Side-chain changes in a nanobody against a Trifolium medium gag domain protein

A helical surface that mixes glutamates with hydrophobic side chains poses two problems for a binder, which must cover the nonpolar patches without leaving the neighbouring charges buried and unpaired. The site examined here, on the retrotransposon gag domain-containing protein of Trifolium medium, was such a surface. Nothing was measured in the laboratory; all structures and effects on binding were computed.

Target sequence: MKHKPPTFTGGYNPEGAVKWLEEVEIIFEAMRCTEEDKTSLGSYMLREEANHWWKNVRQRIGAGGIVITWEMFKREFWVKYFPADVRNRKMVEFLELKQGNMTVAEYAAKFESLSAFSPYYNTP

Starting nanobody: EVQLVESGGGLVQPGRSLTLSCAASGFLFRNTRMGWYRQAPGKQRELVAAIYSTLTAKADSVKGRFTISRDNAKNSIYLQMNSLRPEDTALYYCAARRFFFSPDYWGQGTQVTVSS

Residues were numbered sequentially along each chain, not by an antibody scheme. In the starting model, the nanobody's CDR2 loop lay across target K19, E22, E23, I26 and I27, its framework met target E29 and A30, and CDR3 reached target W78. Each mutant was made from and compared with the reference, meaning the best design up to that point.

The first mutant carried R97I in CDR3, replacing an arginine that formed a salt bridge with target E25. The predicted effect was strongly negative. The nanobody could no longer be placed reliably on the target, possibly because isoleucine removed a positive charge beside an acidic helix.

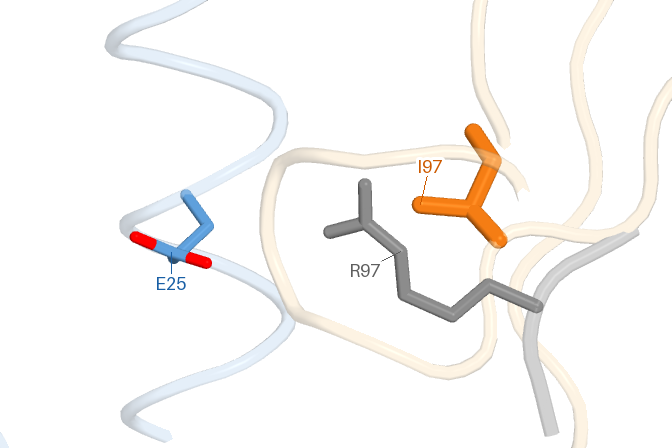
R97I beside target E25, with the old side chain in gray, the new one in orange and the target residue in blue. In every panel, a dashed line is a polar contact in that particular model; the text follows the consensus of the predictions, so the two can differ.

S53Y and T56Y were introduced together in CDR2, where S53 had no consistent partner and T56 only grazed target H3 and I26. The modelled interaction became much weaker, and no dependable binding geometry emerged. Two large rings may have crowded the loop, although their separate effects were unknown.

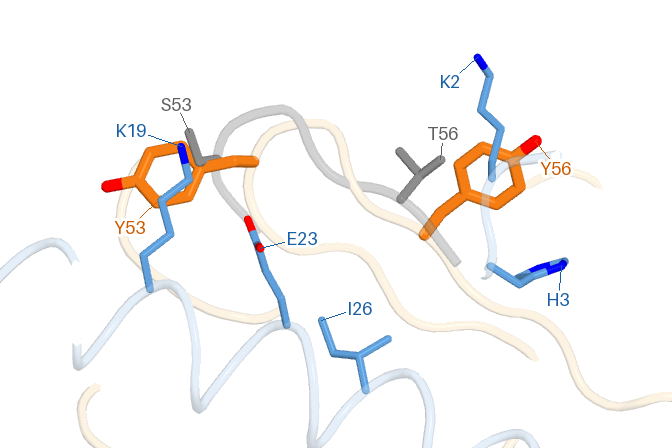
S53Y and T56Y with target K2, H3, K19, E23 and I26.

In CDR3, R97N was paired with F99M, altering both the arginine bridged to target E25 and a phenylalanine resting on target W78, K90 and F94. The pair had a large negative predicted effect. With no credible complex to inspect, loss of the charge at position 97 was again a plausible cause, but loss of the ring could also have contributed.

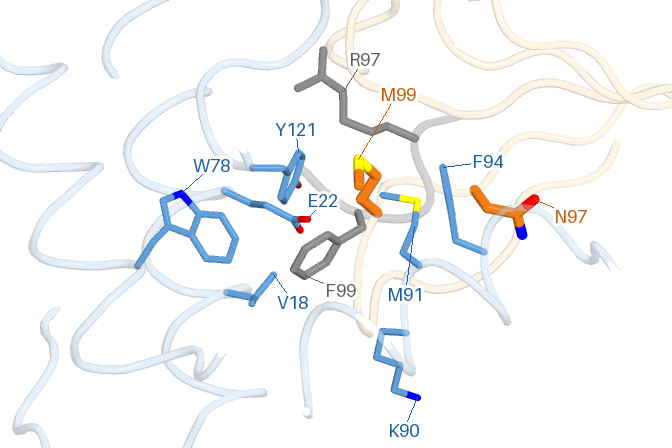
R97N and F99M with target residues including E22, W78, K90 and F94.

L55K put a lysine in place of the CDR2 leucine that covered target E23, I26 and I27. It weakened the modelled interaction and left the nanobody's placement uncertain. Although lysine could in principle pair with E23, the two isoleucines probably made this a better setting for a hydrophobic side chain.

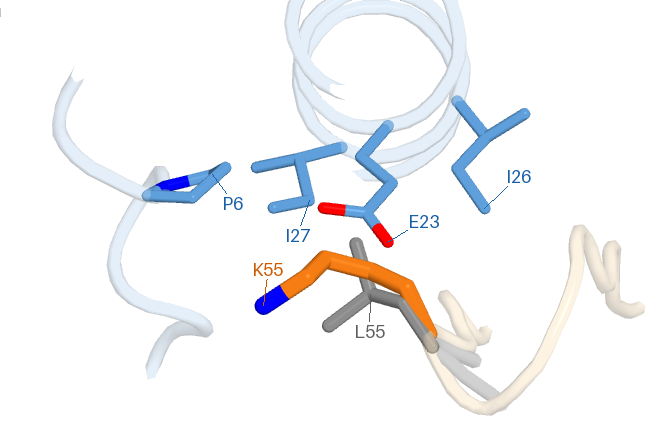
L55K with target P6, E23, I26 and I27.

At the end of CDR3, Y105I replaced a tyrosine that made no lasting contact with the target. The effect was predicted to be strongly negative, and the mutant had no well-defined bound position. The contacts did not explain this, though the tyrosine may have supported the shape of the loop.

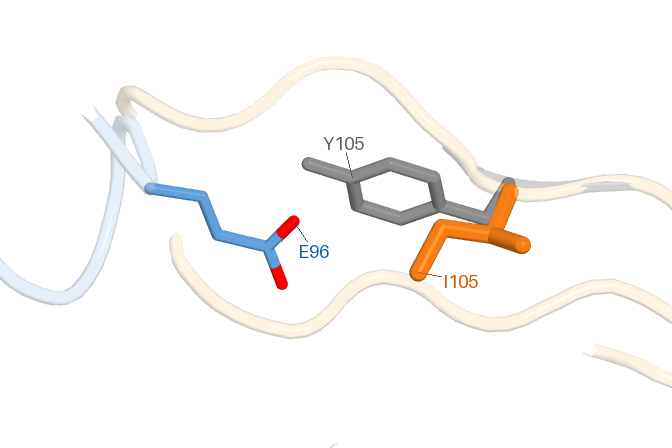
Y105I shown with target E96.

The next mutation, K58W, changed a CDR2 lysine that made a backbone hydrogen bond with target H3. A much weaker modelled interaction followed, without a trustworthy arrangement of the two chains. A backbone bond does not require lysine, so the loss of charge or the bulk of tryptophan seemed a likelier cause.

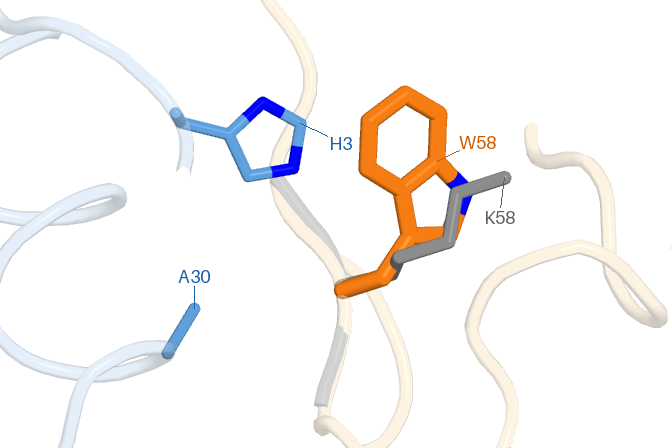
K58W with target H3 and A30.

F100I exchanged a CDR3 ring for a smaller, branched side chain. F100 had lain against target L21, E22 and W78, with a backbone hydrogen bond to E22. The predicted effect was positive, and this mutant became the reference. I100 kept those contacts and added target E25 as the nanobody shifted. Binder F99 left target W78 and gained Y120, while binder F101 lost target F117. Isoleucine may have let the loop seat more comfortably between the helices.

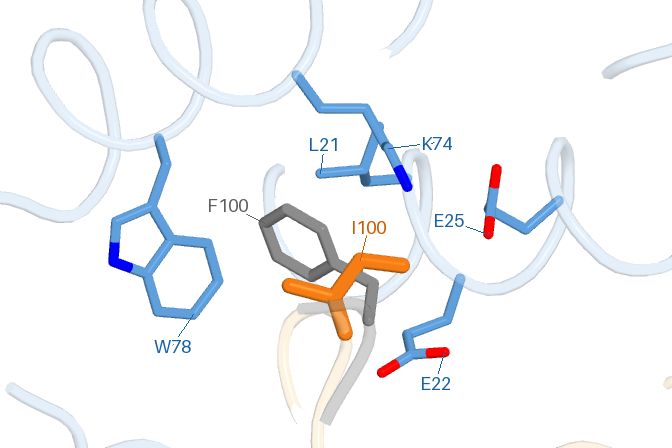
F100I among target L21, E22, E25, K74 and W78.

On this background, R30N in CDR1 was combined with I51L in CDR2. In the reference, R30 formed a salt bridge with target E112, and I51 made only marginal contact with target I26. The modelled interaction got weaker. N30 found no regular partner, L51 remained peripheral, and the nanobody moved, separating its F99 from target Y120 and its I100 from target E25. The missing salt bridge was a reasonable explanation, but neither mutation was examined alone.

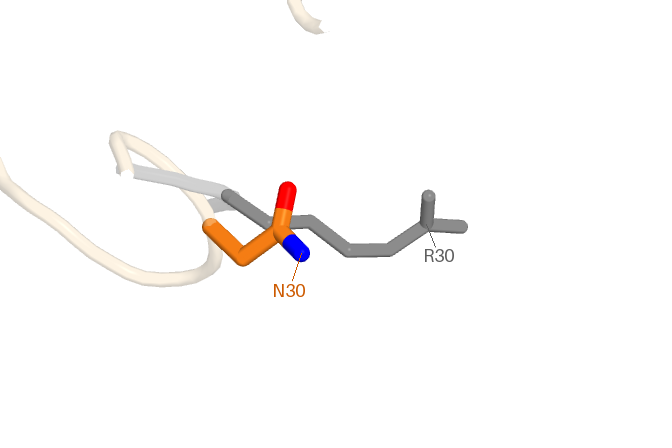
R30N, with no target residue near enough to be drawn.

L55F placed an aromatic ring where the CDR2 leucine met target E23, I26 and I27. This strengthened the modelled interaction, and the mutation joined F100I in the reference. F55 touched the same three residues, so the gain probably came from fuller coverage of the same patch. A preference for nonpolar surface here also fitted the earlier result with lysine.

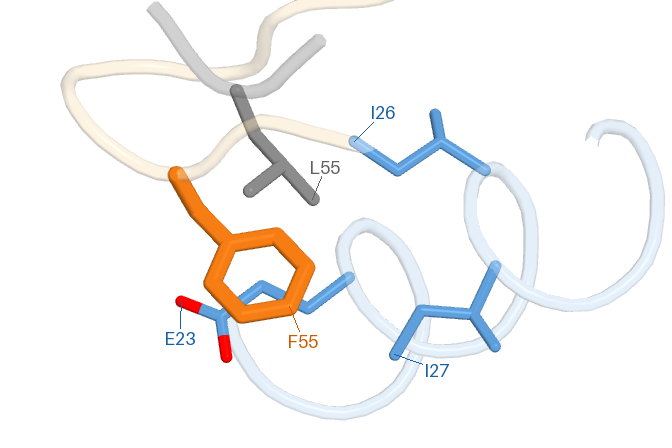
L55F against target E23, I26 and I27.

R98L removed a CDR3 arginine that had no persistent contact with the target. Its predicted effect was negative. The new leucine reached target L97, but the binding geometry changed: the salt bridges from binder R30 to target E112 and from binder R97 to target E22 disappeared, as did the contact of binder F99 with target P119. The added hydrophobic contact apparently did not repay these losses.

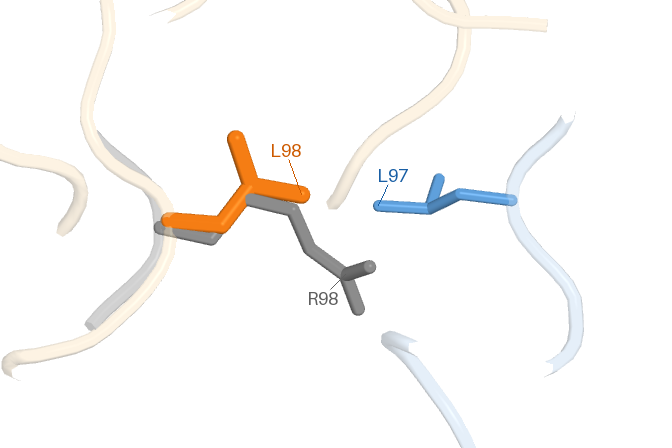
Binder mutation R98L beside target L97.

F99G deleted the CDR3 side chain that now rested on target P119 and Y120. The modelled interaction was essentially unchanged, and the reference kept F99. Glycine only brushed target E22, P119 and Y120, while binder I100 lost its backbone hydrogen bond to target E22 and its contact with E25. The ring therefore seemed to contribute little overall, despite its place in the interface.

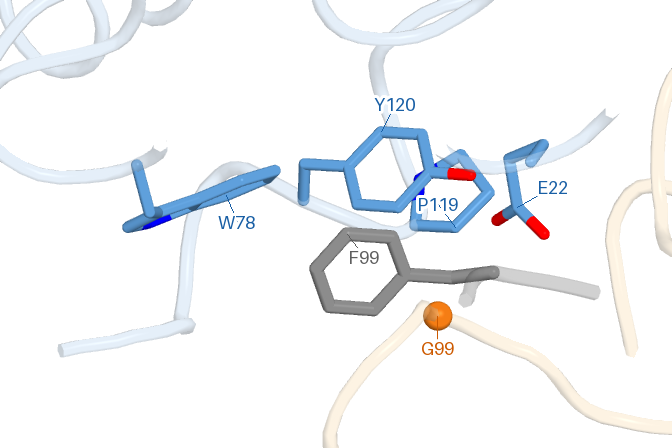
F99G with target E22, W78, P119 and Y120.

I51W enlarged the CDR2 residue that lay just within reach of target I26. The mutant showed a weaker modelled interaction. Tryptophan touched I26 as lightly as isoleucine had, so the contacts offered no explanation; the larger side chain may have fitted poorly within the nanobody itself.

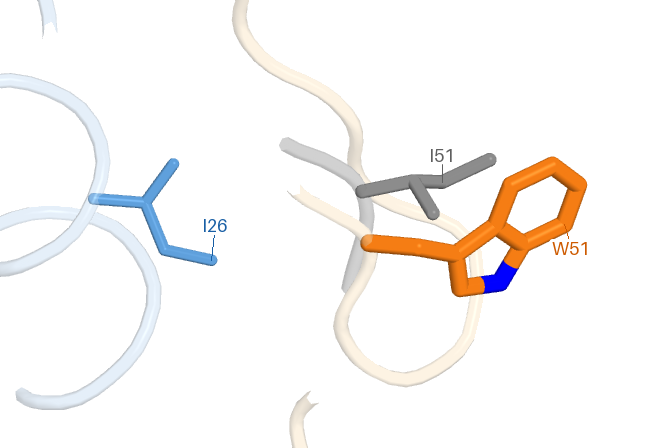
I51W near target I26.

R30S and F101L were then made together. R30 had lain against target E112 and formed a salt bridge with it, and F101 in CDR3 had covered target K74 and W78. The predicted effect was large and negative. S30 had no stable contact, and although L101 still met K74 and W78, the nanobody shifted. Binder R97 lost its bridge to target E22, and binder F99 left target P119 and Y120. Either mutation could have been responsible.

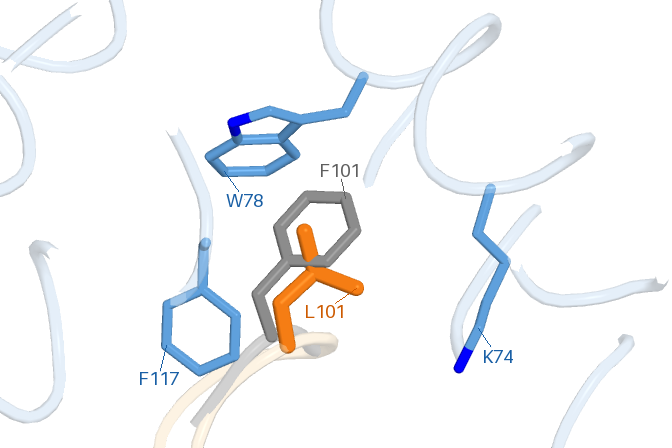
F101L with target K74, W78 and F117.

Another double mutant combined R97K with F99G. In the reference, R97 bridged target E22 and E25, and F99 lay on target P119 and Y120. The modelled interaction grew stronger, and both mutations were carried forward. K97 only skimmed E25, and G99 made light contact with E22, P119 and Y120. Binder R33, however, gave up its salt bridge to target E29 and paired with both E22 and E25. Binder I100 again lost its hydrogen bond to E22 and its contact with E25.

Since F99G alone had been neutral, the gain appeared to depend on R97K, by itself or together with the glycine. Lysine may have made room for R33 while preserving the positive charge that isoleucine and asparagine lacked.

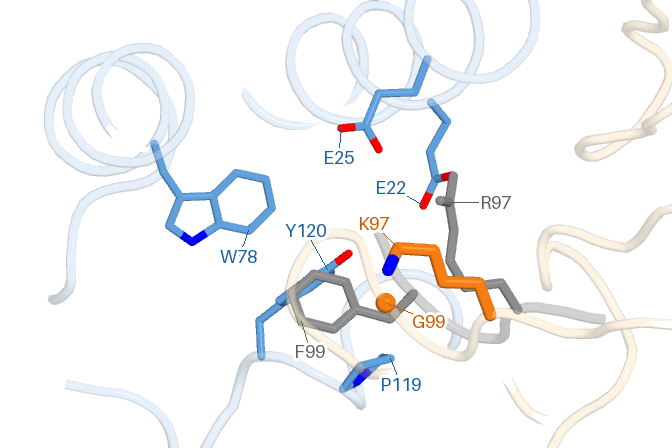
R97K and F99G with target E22, E25, W78, P119 and Y120.

F101L was next applied alone, to a reference in which the ring contacted target K74, R75 and W78. It made the modelled interaction far weaker. Leucine lost K74 and scarcely reached R75 and W78, which suggested that a broad aromatic face was needed to span the tryptophan and the aliphatic parts of the two basic side chains.

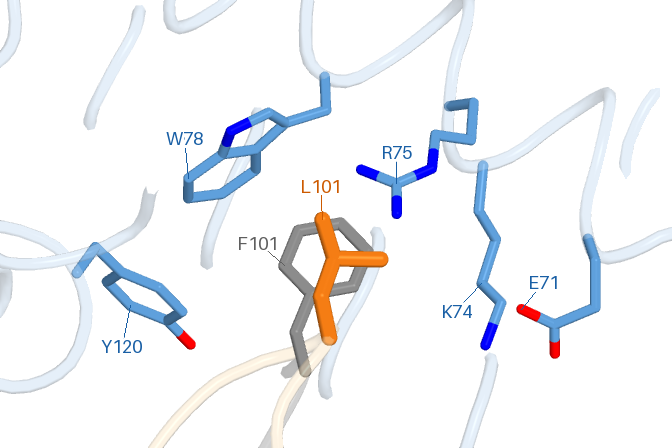
F101L with target E71, K74, R75, W78 and Y120.

R33N shortened the CDR1 arginine that formed salt bridges with target E22 and E25 and lay against E25 and I26. The predicted effect was strongly negative, and no reliable complex was obtained. Asparagine presumably had neither the charge nor the length to serve the two glutamates.

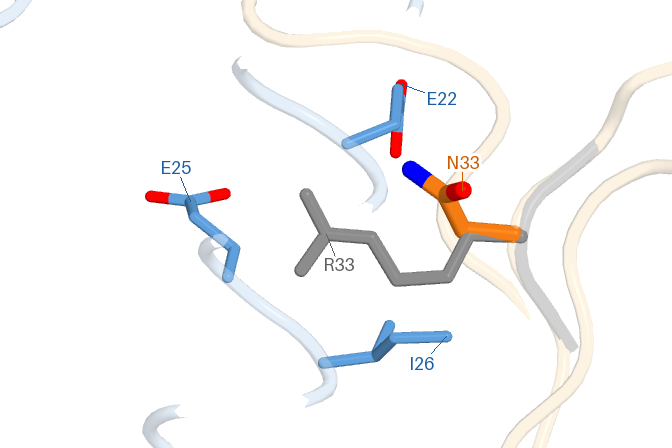
R33N with target E22, E25 and I26.

The best design of the series carried L55F, R97K, F99G and F100I. Its modelled interaction was much stronger than that of the starting nanobody, and its interface was predicted with moderate confidence.

Final nanobody: EVQLVESGGGLVQPGRSLTLSCAASGFLFRNTRMGWYRQAPGKQRELVAAIYSTFTAKADSVKGRFTISRDNAKNSIYLQMNSLRPEDTALYYCAAKRGIFSPDYWGQGTQVTVSS

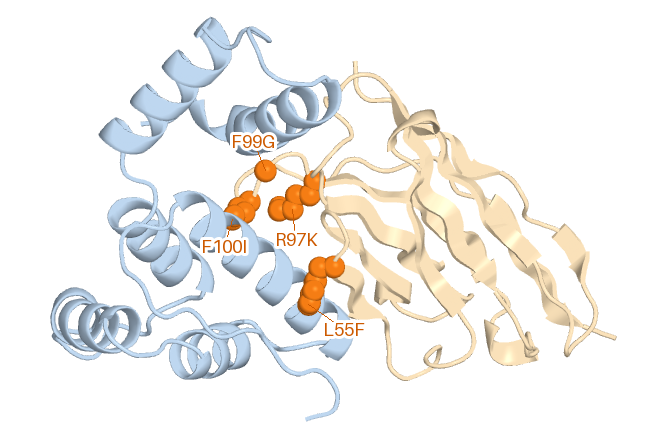
The whole final complex, with the target in pale blue, the nanobody in pale orange and the side chains that differ from the start as orange spheres.

Overall, the predictions favored positive charge facing the target's glutamates, flanked by well-fitted hydrophobic side chains. Binder R33 paired with target E22 and E25, and binder R30 with target E112, although R30 was never changed alone. Position 97 fared best with a basic residue, in particular lysine when position 99 was glycine. Phenylalanine was preferred to leucine at binder position 55, over target I26 and I27, and at position 101, over target K74, R75 and W78. At position 100, beside target L21 and W78, the smaller isoleucine was preferred to phenylalanine. Binder Y37, L47, A50, Y52 and A57 also lined the acidic helix but were not varied.

The predictions disfavored neutral replacements at binder positions 33 and 97, lysine at 55, and bulky aromatics at 51, at 58, or at 53 and 56 together. They also favored keeping binder R98 and Y105, whose replacement weakened the modelled interaction even though neither had a steady partner on the target.